# A nanobody on the loops of a DUF2846 protein

The surface that this nanobody covered was built mostly of loops, with a small contribution from a strand, and it mixed hydrophobic side chains with polar and charged ones. It belonged to our target, a DUF2846 domain-containing protein from Aquabacterium sp.

The target sequence, possibly a single domain of the protein: MRRLASRTDSGRIVVVRGQWGDLRGVAEPLLGGEPLQQMIPYSAFAVDVPAGRHQLSTGTDSTAATVDVAAGSVVAVELRRRLDTRDAYDVVPLGRQEAQTLMQGIRVLGLFDRTAPAAGGPRL

The starting nanobody: QVQLQESGGGLVQPGGSLTLSCAASGYTGNVLITGWFRQAPGKENEGVAAIIVFASSKTYADSVKGRFTISRDNAKDTVYLRMNSLKPEDTAIYYCASIYETLIPNRFYQYWGQGTQVTVSS

Backbone model:
């Protein structure tokens, strides 16, 4: 079972790739350097995490963004493709209404659980 | 292995028309997004048009809206880009690309064609 260990000790990050006109590639966000889920354009997933600060990045030349997650809260972020010169993404906070708008027509990839303390690689 | 082959490029006068084709071969089962991109000399590769299959929708770059139309063959092996009212700034190598889901759910791969040249010149 992949439920949160405790809702009082955890929150949820919703990651959205919904930028209008972003049609390139498959992006793979990292949480604290660890891969989450590959994202196509117009897709989203959620991940449950311990309350606190988390680092999200795409694993390219982009700078990791800090996402502060309060216990019992939901924080939405967008992977917004940079238009300058590289296949890199910024992690951009989304407001509630903005997130709801982007979720229309979006492929939902799933809900993942990262609430367990970091122990290294996968369990055997 | 999926392979994509563009065709239909060429030289055309301003105001003219071309239709590009993108033929897929190999296993093409669960295609999720297919689209056209272009790269002019010294510029970044930019999206032109796409079909988002899972949402039954199409999207276009603002610079081509009303002039270009993307469509997909009912057999789903070929995607077209009909380009009308062509301008010199449409000169580029045009690439098709498709994203599809592998047999493993939520695992995706994008395939690209080799490109076809479109030149709009007097």
């Amino acid at each position: 079972m992949r439920r949160l260990a405790s809702r009082t000790d955890s929150g949820r990050i919703v990651v959205v790739r919904g930028q209008w006109g972003d049609l390139r590639g498959v992006a793979e966000p990292l949480l604290g350097g660890e891969p989450l889920q590959q994202m196509i354009p117009y897709s989203a997933f959620a991940v449950d995490v311990p309350a606190g600060r988390h680092q999200l990045s795409t694993g390219t030349d982009s700078t990791a963004a800090t996402v502060d997650v309060a216990a019992g809260s939901v924080v939405a972020v967008e992977l917004r493709r940079r238009l300058d010169t590289r296949d890199a993404y910024d992690v951009v906070p989304l407001g509630r209404q903005e997130a709801q708008t982007l979720m229309q027509g979006i492929r939902v990839l799933g809900l993942f659980d990262r609430t367990a303390p970091a122990a290294g690689g996968p369990r055997l | 292995q999926v392979q994509l082959q563009e065709s239909g490029g060429g030289l055309v006068q301003p105001g003219g028309s071309l239709t590009l084709s993108c033929a897929a071969s190999g296993y093409t089962g669960n295609v999720l997004i297919t689209g056209w991109f272009r790269q002019a000399p010294g510029k970044e590769n930019e999206g032109v048009a796409a079909i988002i299959v899972f949402a039954s929708s199409k999207t276009y770059a603002d610079s081509v809206k009303g002039r270009f139309t993307i469509s997909r063959d009912n057999a789903k092996d070929t995607v077209y880009l009909r380009m009308n009212s062509l301008k010199p700034e449409d000169t580029a190598i045009y690439y098709c690309a498709s994203i599809y889901e592998t047999l493993i759910p939520n695992r995706f791969y994008q395939y690209w064609g080799q490109g076809t040249q479109v030149t709009v010149s007097s």

Every structure and change in binding that we will look at was computed, and none was measured. Positions are numbered sequentially along each chain, with no antibody numbering scheme. Each step was built on the current lead, the best design up to that point, and compared with it.

## Step 1: I to A at position 52

Predicted affinity fell sharply with alanine at this CDR2 position. The binder's I52 had rested against target Y42, whereas the variant could not be docked reliably. A methyl group was probably too short to reach the tyrosine ring.

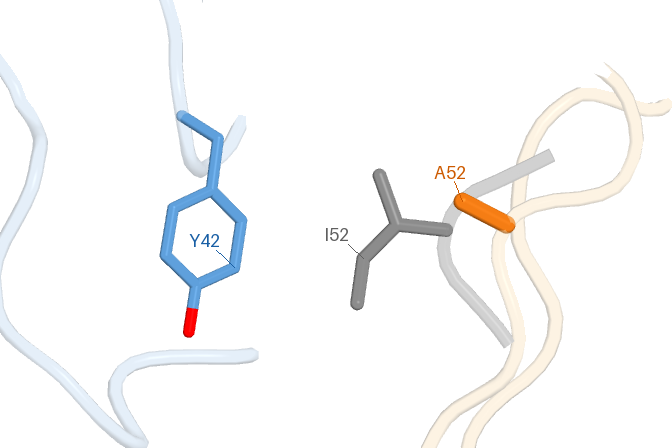
I to A at position 52 is overlaid on the earlier pose by target Y42, with the old side chain gray, the new one orange and the target blue. Throughout, dashed lines are the polar contacts of just the one model drawn; the text follows the consensus of the predictions, so the two can differ.

## Step 2: E to R at position 101

This charge reversal in CDR3 ranked far lower. The glutamate had formed a salt bridge with target R107, and with arginine no dependable pose emerged. Putting like charges face to face was the likely cause.

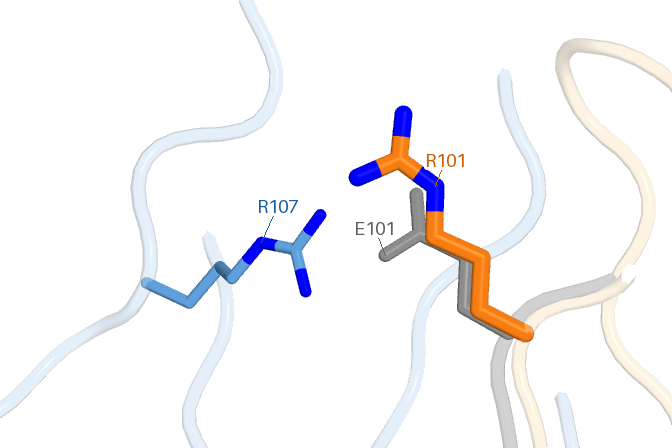
E to R at position 101 is laid onto the earlier pose beside target R107.

## Step 3: L to Y at position 32, R to N at position 107

Together these replacements were predicted to impair binding severely. The binder's L32, in CDR1, had leaned on target I40, while its own R107, in CDR3, had only grazed target Q38. The variant's placement was uncertain, and the added bulk could not be separated from the lost charge.

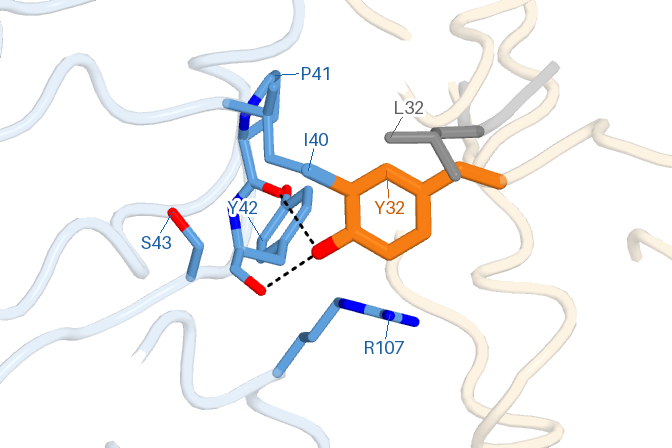
L to Y at position 32 appears with target I40, P41, Y42 and R107.

## Step 4: I to G at position 104, F to Y at position 108

This CDR3 pair ranked much lower and gave no trustworthy pose. The binder's I104 had no lasting target contact, but its F108 had nestled among target V26, Q38, I40 and L109, with a backbone hydrogen bond to Q38. A hydroxyl may have been awkward there, or glycine may have loosened the loop.

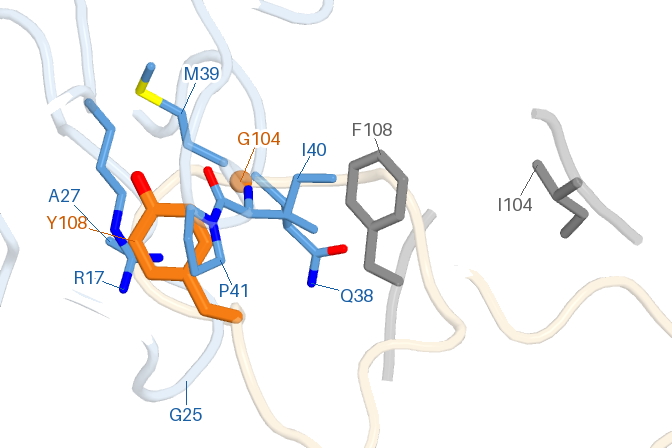
F to Y at position 108 and I to G at position 104 are overlaid on the earlier pose near target Q38, M39 and I40.

## Step 5: F to Q at position 108

Glutamine alone at 108 sent predicted affinity steeply down, and the model could no longer place the binder with confidence. A flexible amide was presumably a poor substitute for a flat, nonpolar ring against target V26, I40 and L109.

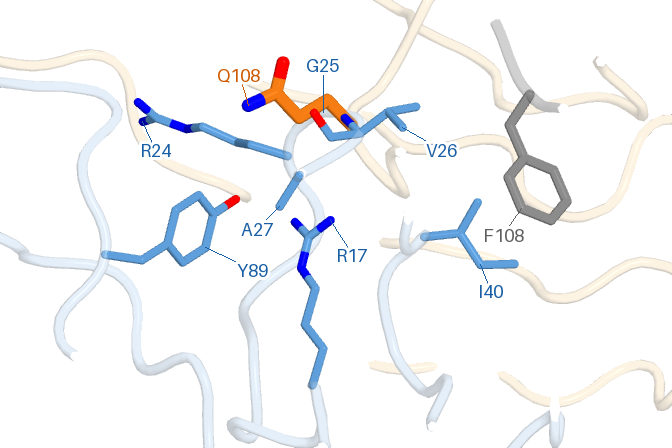
F to Q at position 108 is laid onto the earlier pose near target G25, V26 and I40.

## Step 6: I to S at position 33, I to N at position 99

The variant with both polar replacements ranked far lower, with no reliable pose. The binder's I33 in CDR1 and I99 in CDR3 had both touched target P41, and I99 had also met I40. Losing nonpolar cover over that patch plausibly hurt, though neither change was isolated.

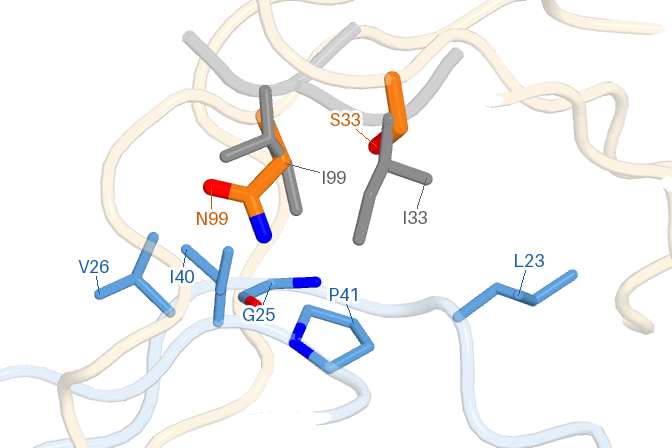
I to S at position 33 and I to N at position 99 are overlaid on the earlier pose by target I40 and P41.

## Step 7: F to Y at position 54

Tyrosine at this CDR2 site was predicted to impair binding. Like phenylalanine, it lay against target I40, Y42 and R107, and it added a hydrogen bond to the backbone of P41. However, the binder's L32 lost contact with target I40. The new bond apparently did not repay the altered packing or the cost of taking a hydroxyl out of water.

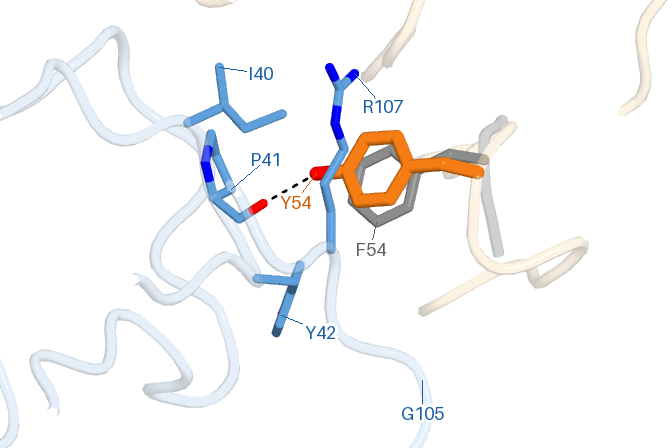
F to Y at position 54 is shown among target I40, P41, Y42 and R107.

## Step 8: L to F at position 32, I to V at position 99

Predicted affinity dropped a long way with this pair. The binder's F32 kept target I40 and reached R107, while the shorter V99 kept I40 but lost P41. Elsewhere, binder F54 gained target I106, but binder N106 and F108 stopped packing against target Q37 and Q38, respectively. The changes may have unsettled CDR3.

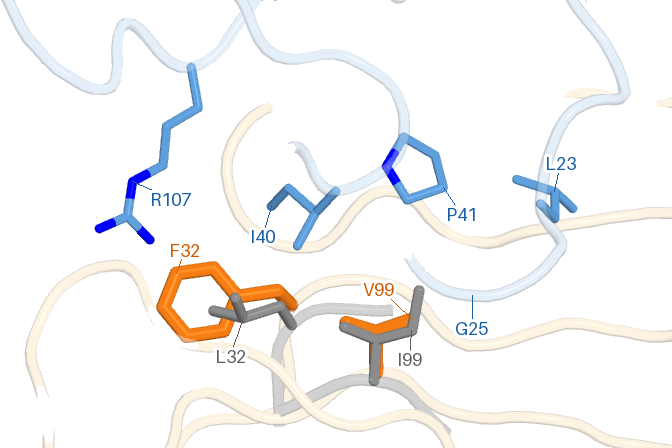
L to F at position 32 and I to V at position 99 appear with target I40, P41 and R107.

## Step 9: N to R at position 106, F to N at position 108

These CDR3 replacements ranked much lower and left the pose unresolved. The binder's N106 had hydrogen-bonded to target Q37, R107 and the backbone of L109. Arginine probably fitted that network badly, although losing the ring at 108 could have been enough, as step 5 suggested.

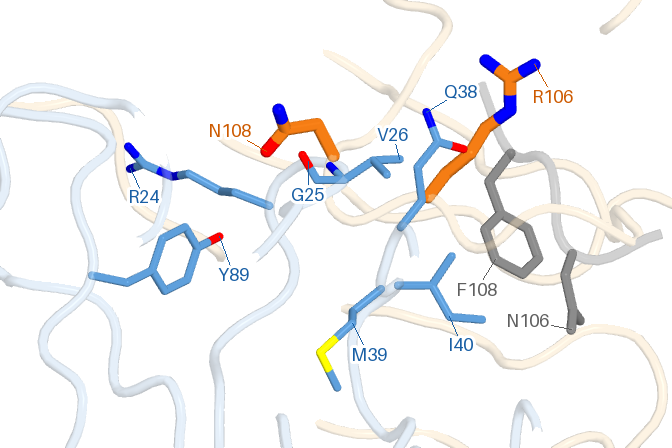
N to R at position 106 and F to N at position 108 are laid onto the earlier pose near target V26, Q38 and I40.

## Step 10: I to H at position 99, N to R at position 106

A large fall in predicted affinity followed this combination, again without a credible pose. The binder's F108 remained, but a polar ring replaced the isoleucine over target I40 and P41, and a positive charge replaced the asparagine beside target R107. Either could have been responsible.

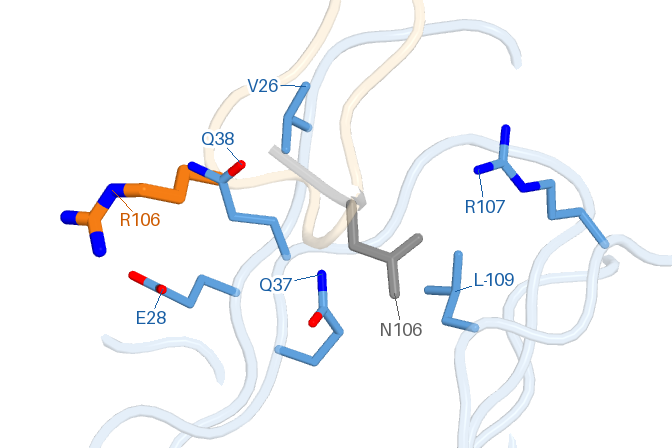
N to R at position 106 is overlaid on the earlier pose near target Q37, R107 and L109.

## Step 11: F to D at position 54, Q to Y at position 110

The design carrying both ranked far lower and could not be placed reliably. Aspartate removed the ring that had covered target I40 and Y42. Tyrosine replaced a CDR3 glutamine that had hydrogen-bonded to the backbone of target G25. Their separate costs remained unknown.

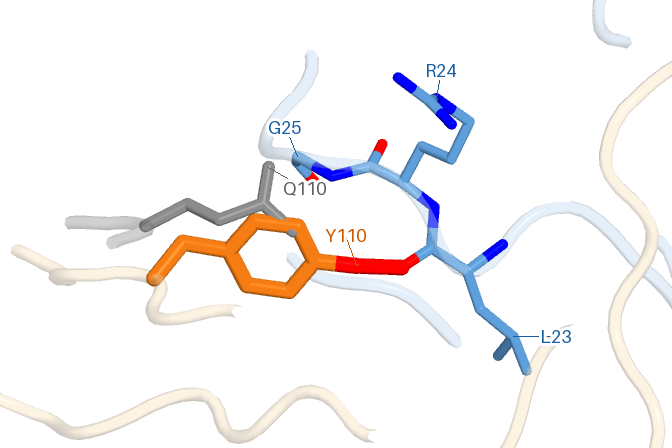
Q to Y at position 110 is shown with target L23, R24 and G25.

## Step 12: A to K at position 55, T to F at position 59

Predicted affinity rose with this CDR2 pair, which became the current lead. The alanine had only brushed target G105, and the threonine W20 and Y42. Now the binder's K55 lay along target Y42 and G105, and its F59 against W20, G21 and L23. Larger side chains seemed to fill unused space, though the credit could not be divided.

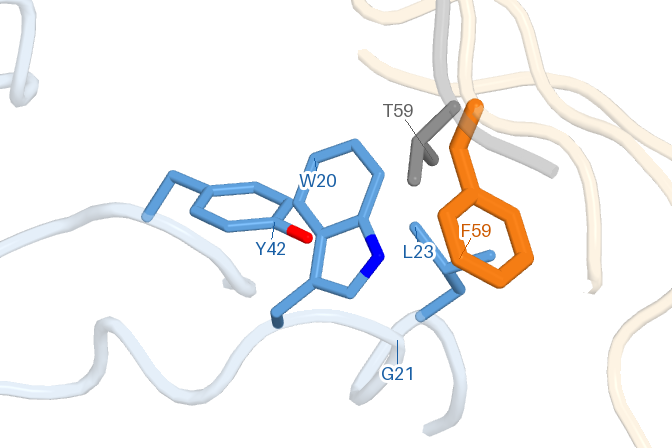
T to F at position 59 appears with target W20, G21, L23 and Y42.

## Step 13: V to P at position 31, Y to R at position 109

These replacements, in CDR1 and CDR3, ranked higher and were both carried forward. Position 31 made no stable target contact before or after, and position 109 went from none to a faint touch on target V26. The contacts did not explain the gain; proline might have stiffened its loop.

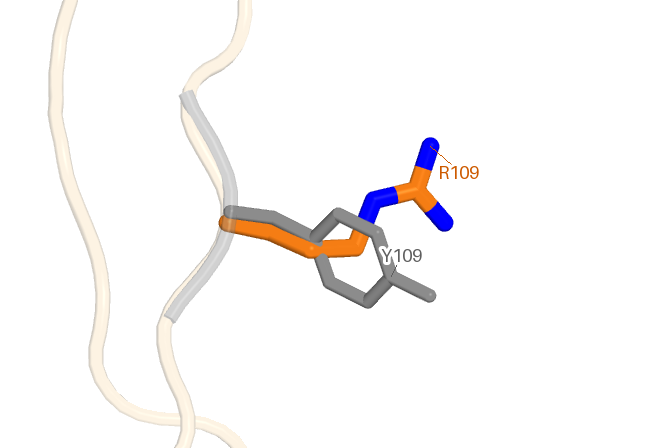
Y to R at position 109 is shown, with no target residue close enough to draw.

## Step 14: L to V at position 32, I to V at position 99

The two valines were predicted to impair binding greatly. The binder's V32 only skimmed target I40 and R107, and V99 traded I40 and P41 for G25. Contacts also shifted around binder F108, and binder Q110 and W112 lost their packing on target R24. The shorter side chains probably left the hydrophobic patch poorly filled.

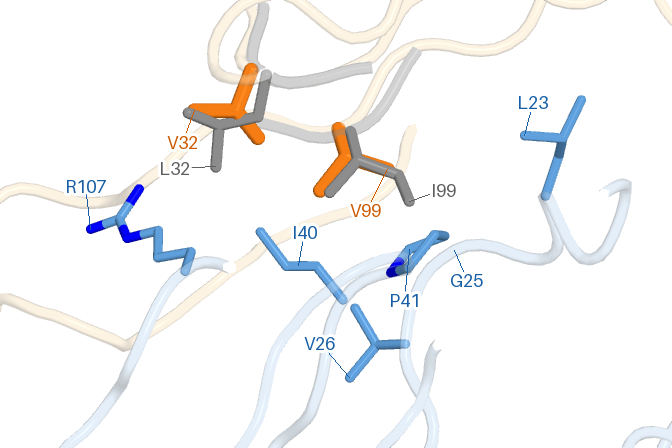
L to V at position 32 and I to V at position 99 appear with target G25, I40 and P41.

## Step 15: I to Y at position 33

With tyrosine here, the design ranked much lower. The ring still touched target P41, and binder I99 gained G25, but binder Q110 lost both its packing on target R24 and its hydrogen bond to G25. The extra bulk may have displaced the neighboring CDR3.

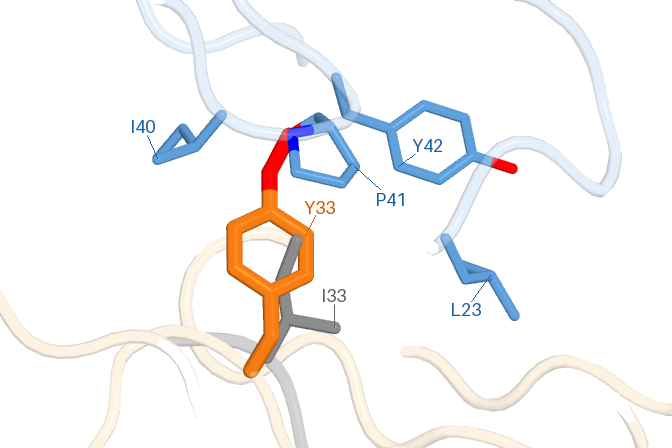
I to Y at position 33 is shown with target L23, I40, P41 and Y42.

## Step 16: Q to E at position 110

Glutamate was predicted to improve binding and joined the current lead. It preserved glutamine's contact with target R24 and the hydrogen bond to the G25 backbone. Binder I99 gained target R24 and binder F108 gained target R107, while framework N45 lost its hydrogen bond to R24. A similar shape with a negative charge plausibly suited the nearby arginine, although no salt bridge appeared.

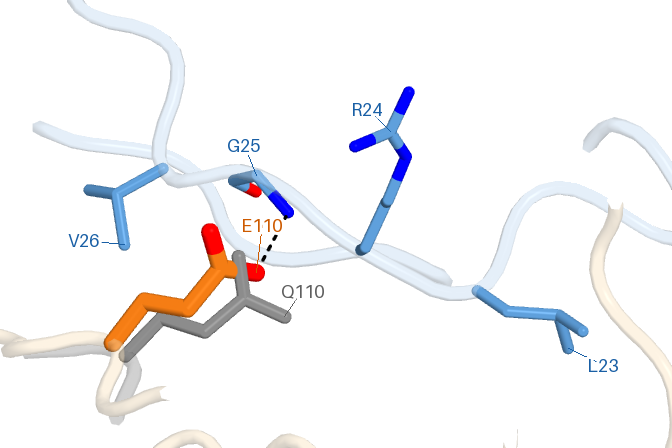
Q to E at position 110 appears beside target R24, G25 and V26.

## Step 17: F to I at position 59, E to V at position 101

Predicted affinity fell with this pair. The binder's I59 kept target W20 and L23 and exchanged G21 for Y42, while V101 made no lasting contact. The salt bridge to target R107 disappeared, as did that arginine's links to binder N106 and F108, although binder L32 now reached it. Losing the charge likely mattered, but the ring was lost too.

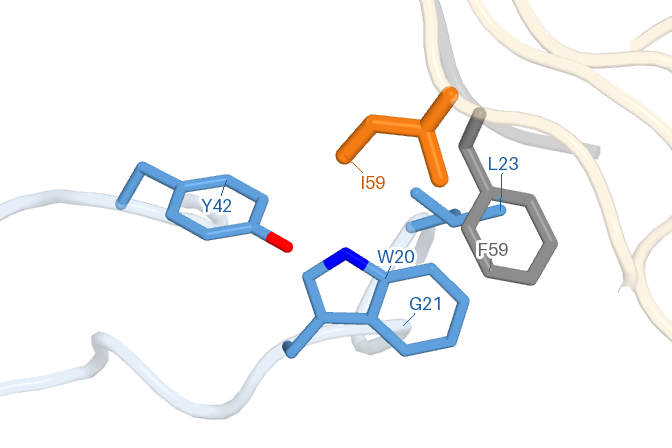
F to I at position 59 is shown with target W20, G21, L23 and Y42.

## What this target wanted

The best design came from step 16. It combined P31, K55, F59, R109 and E110, ranked far higher than the start, and had a confidently predicted interface.

Its sequence: QVQLQESGGGLVQPGGSLTLSCAASGYTGNPLITGWFRQAPGKENEGVAAIIVFKSSKFYADSVKGRFTISRDNAKDTVYLRMNSLKPEDTAIYYCASIYETLIPNRFREYWGQGTQVTVSS

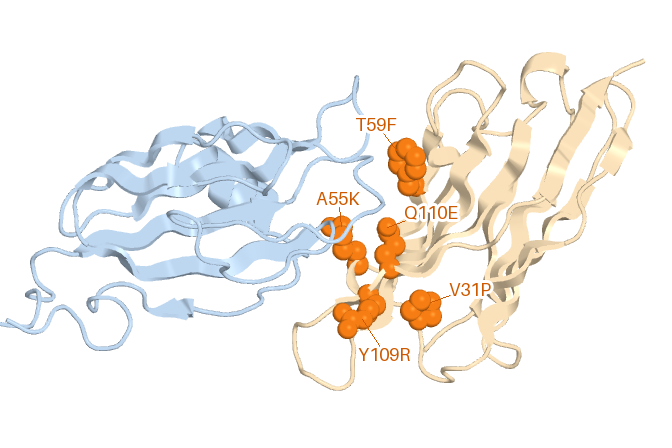
The final complex shows the target in pale blue, the binder in pale orange and the side chains that differ from the start as orange spheres.

The predictions favored close-fitting nonpolar cover over target I40, P41 and Y42, supplied by binder L32, I33, I52, F54 and I99, with F108 reaching across to target V26 and L109. Single replacements gave the firmest evidence for keeping I33, I52, F54 and F108. A ring at 59 against target W20 and L23 was favored together with lysine at 55.

Around that core, they favored acidic side chains near the target's arginines, with binder E101 at R107 and E110 at R24. Binder N106 supplied hydrogen bonds, and the binder's own R107 formed a salt bridge with target E28 in the final model.

The changes to avoid, on these predictions, were shrinking the core side chains, enlarging them or making them polar, and putting a positive charge opposite target R107.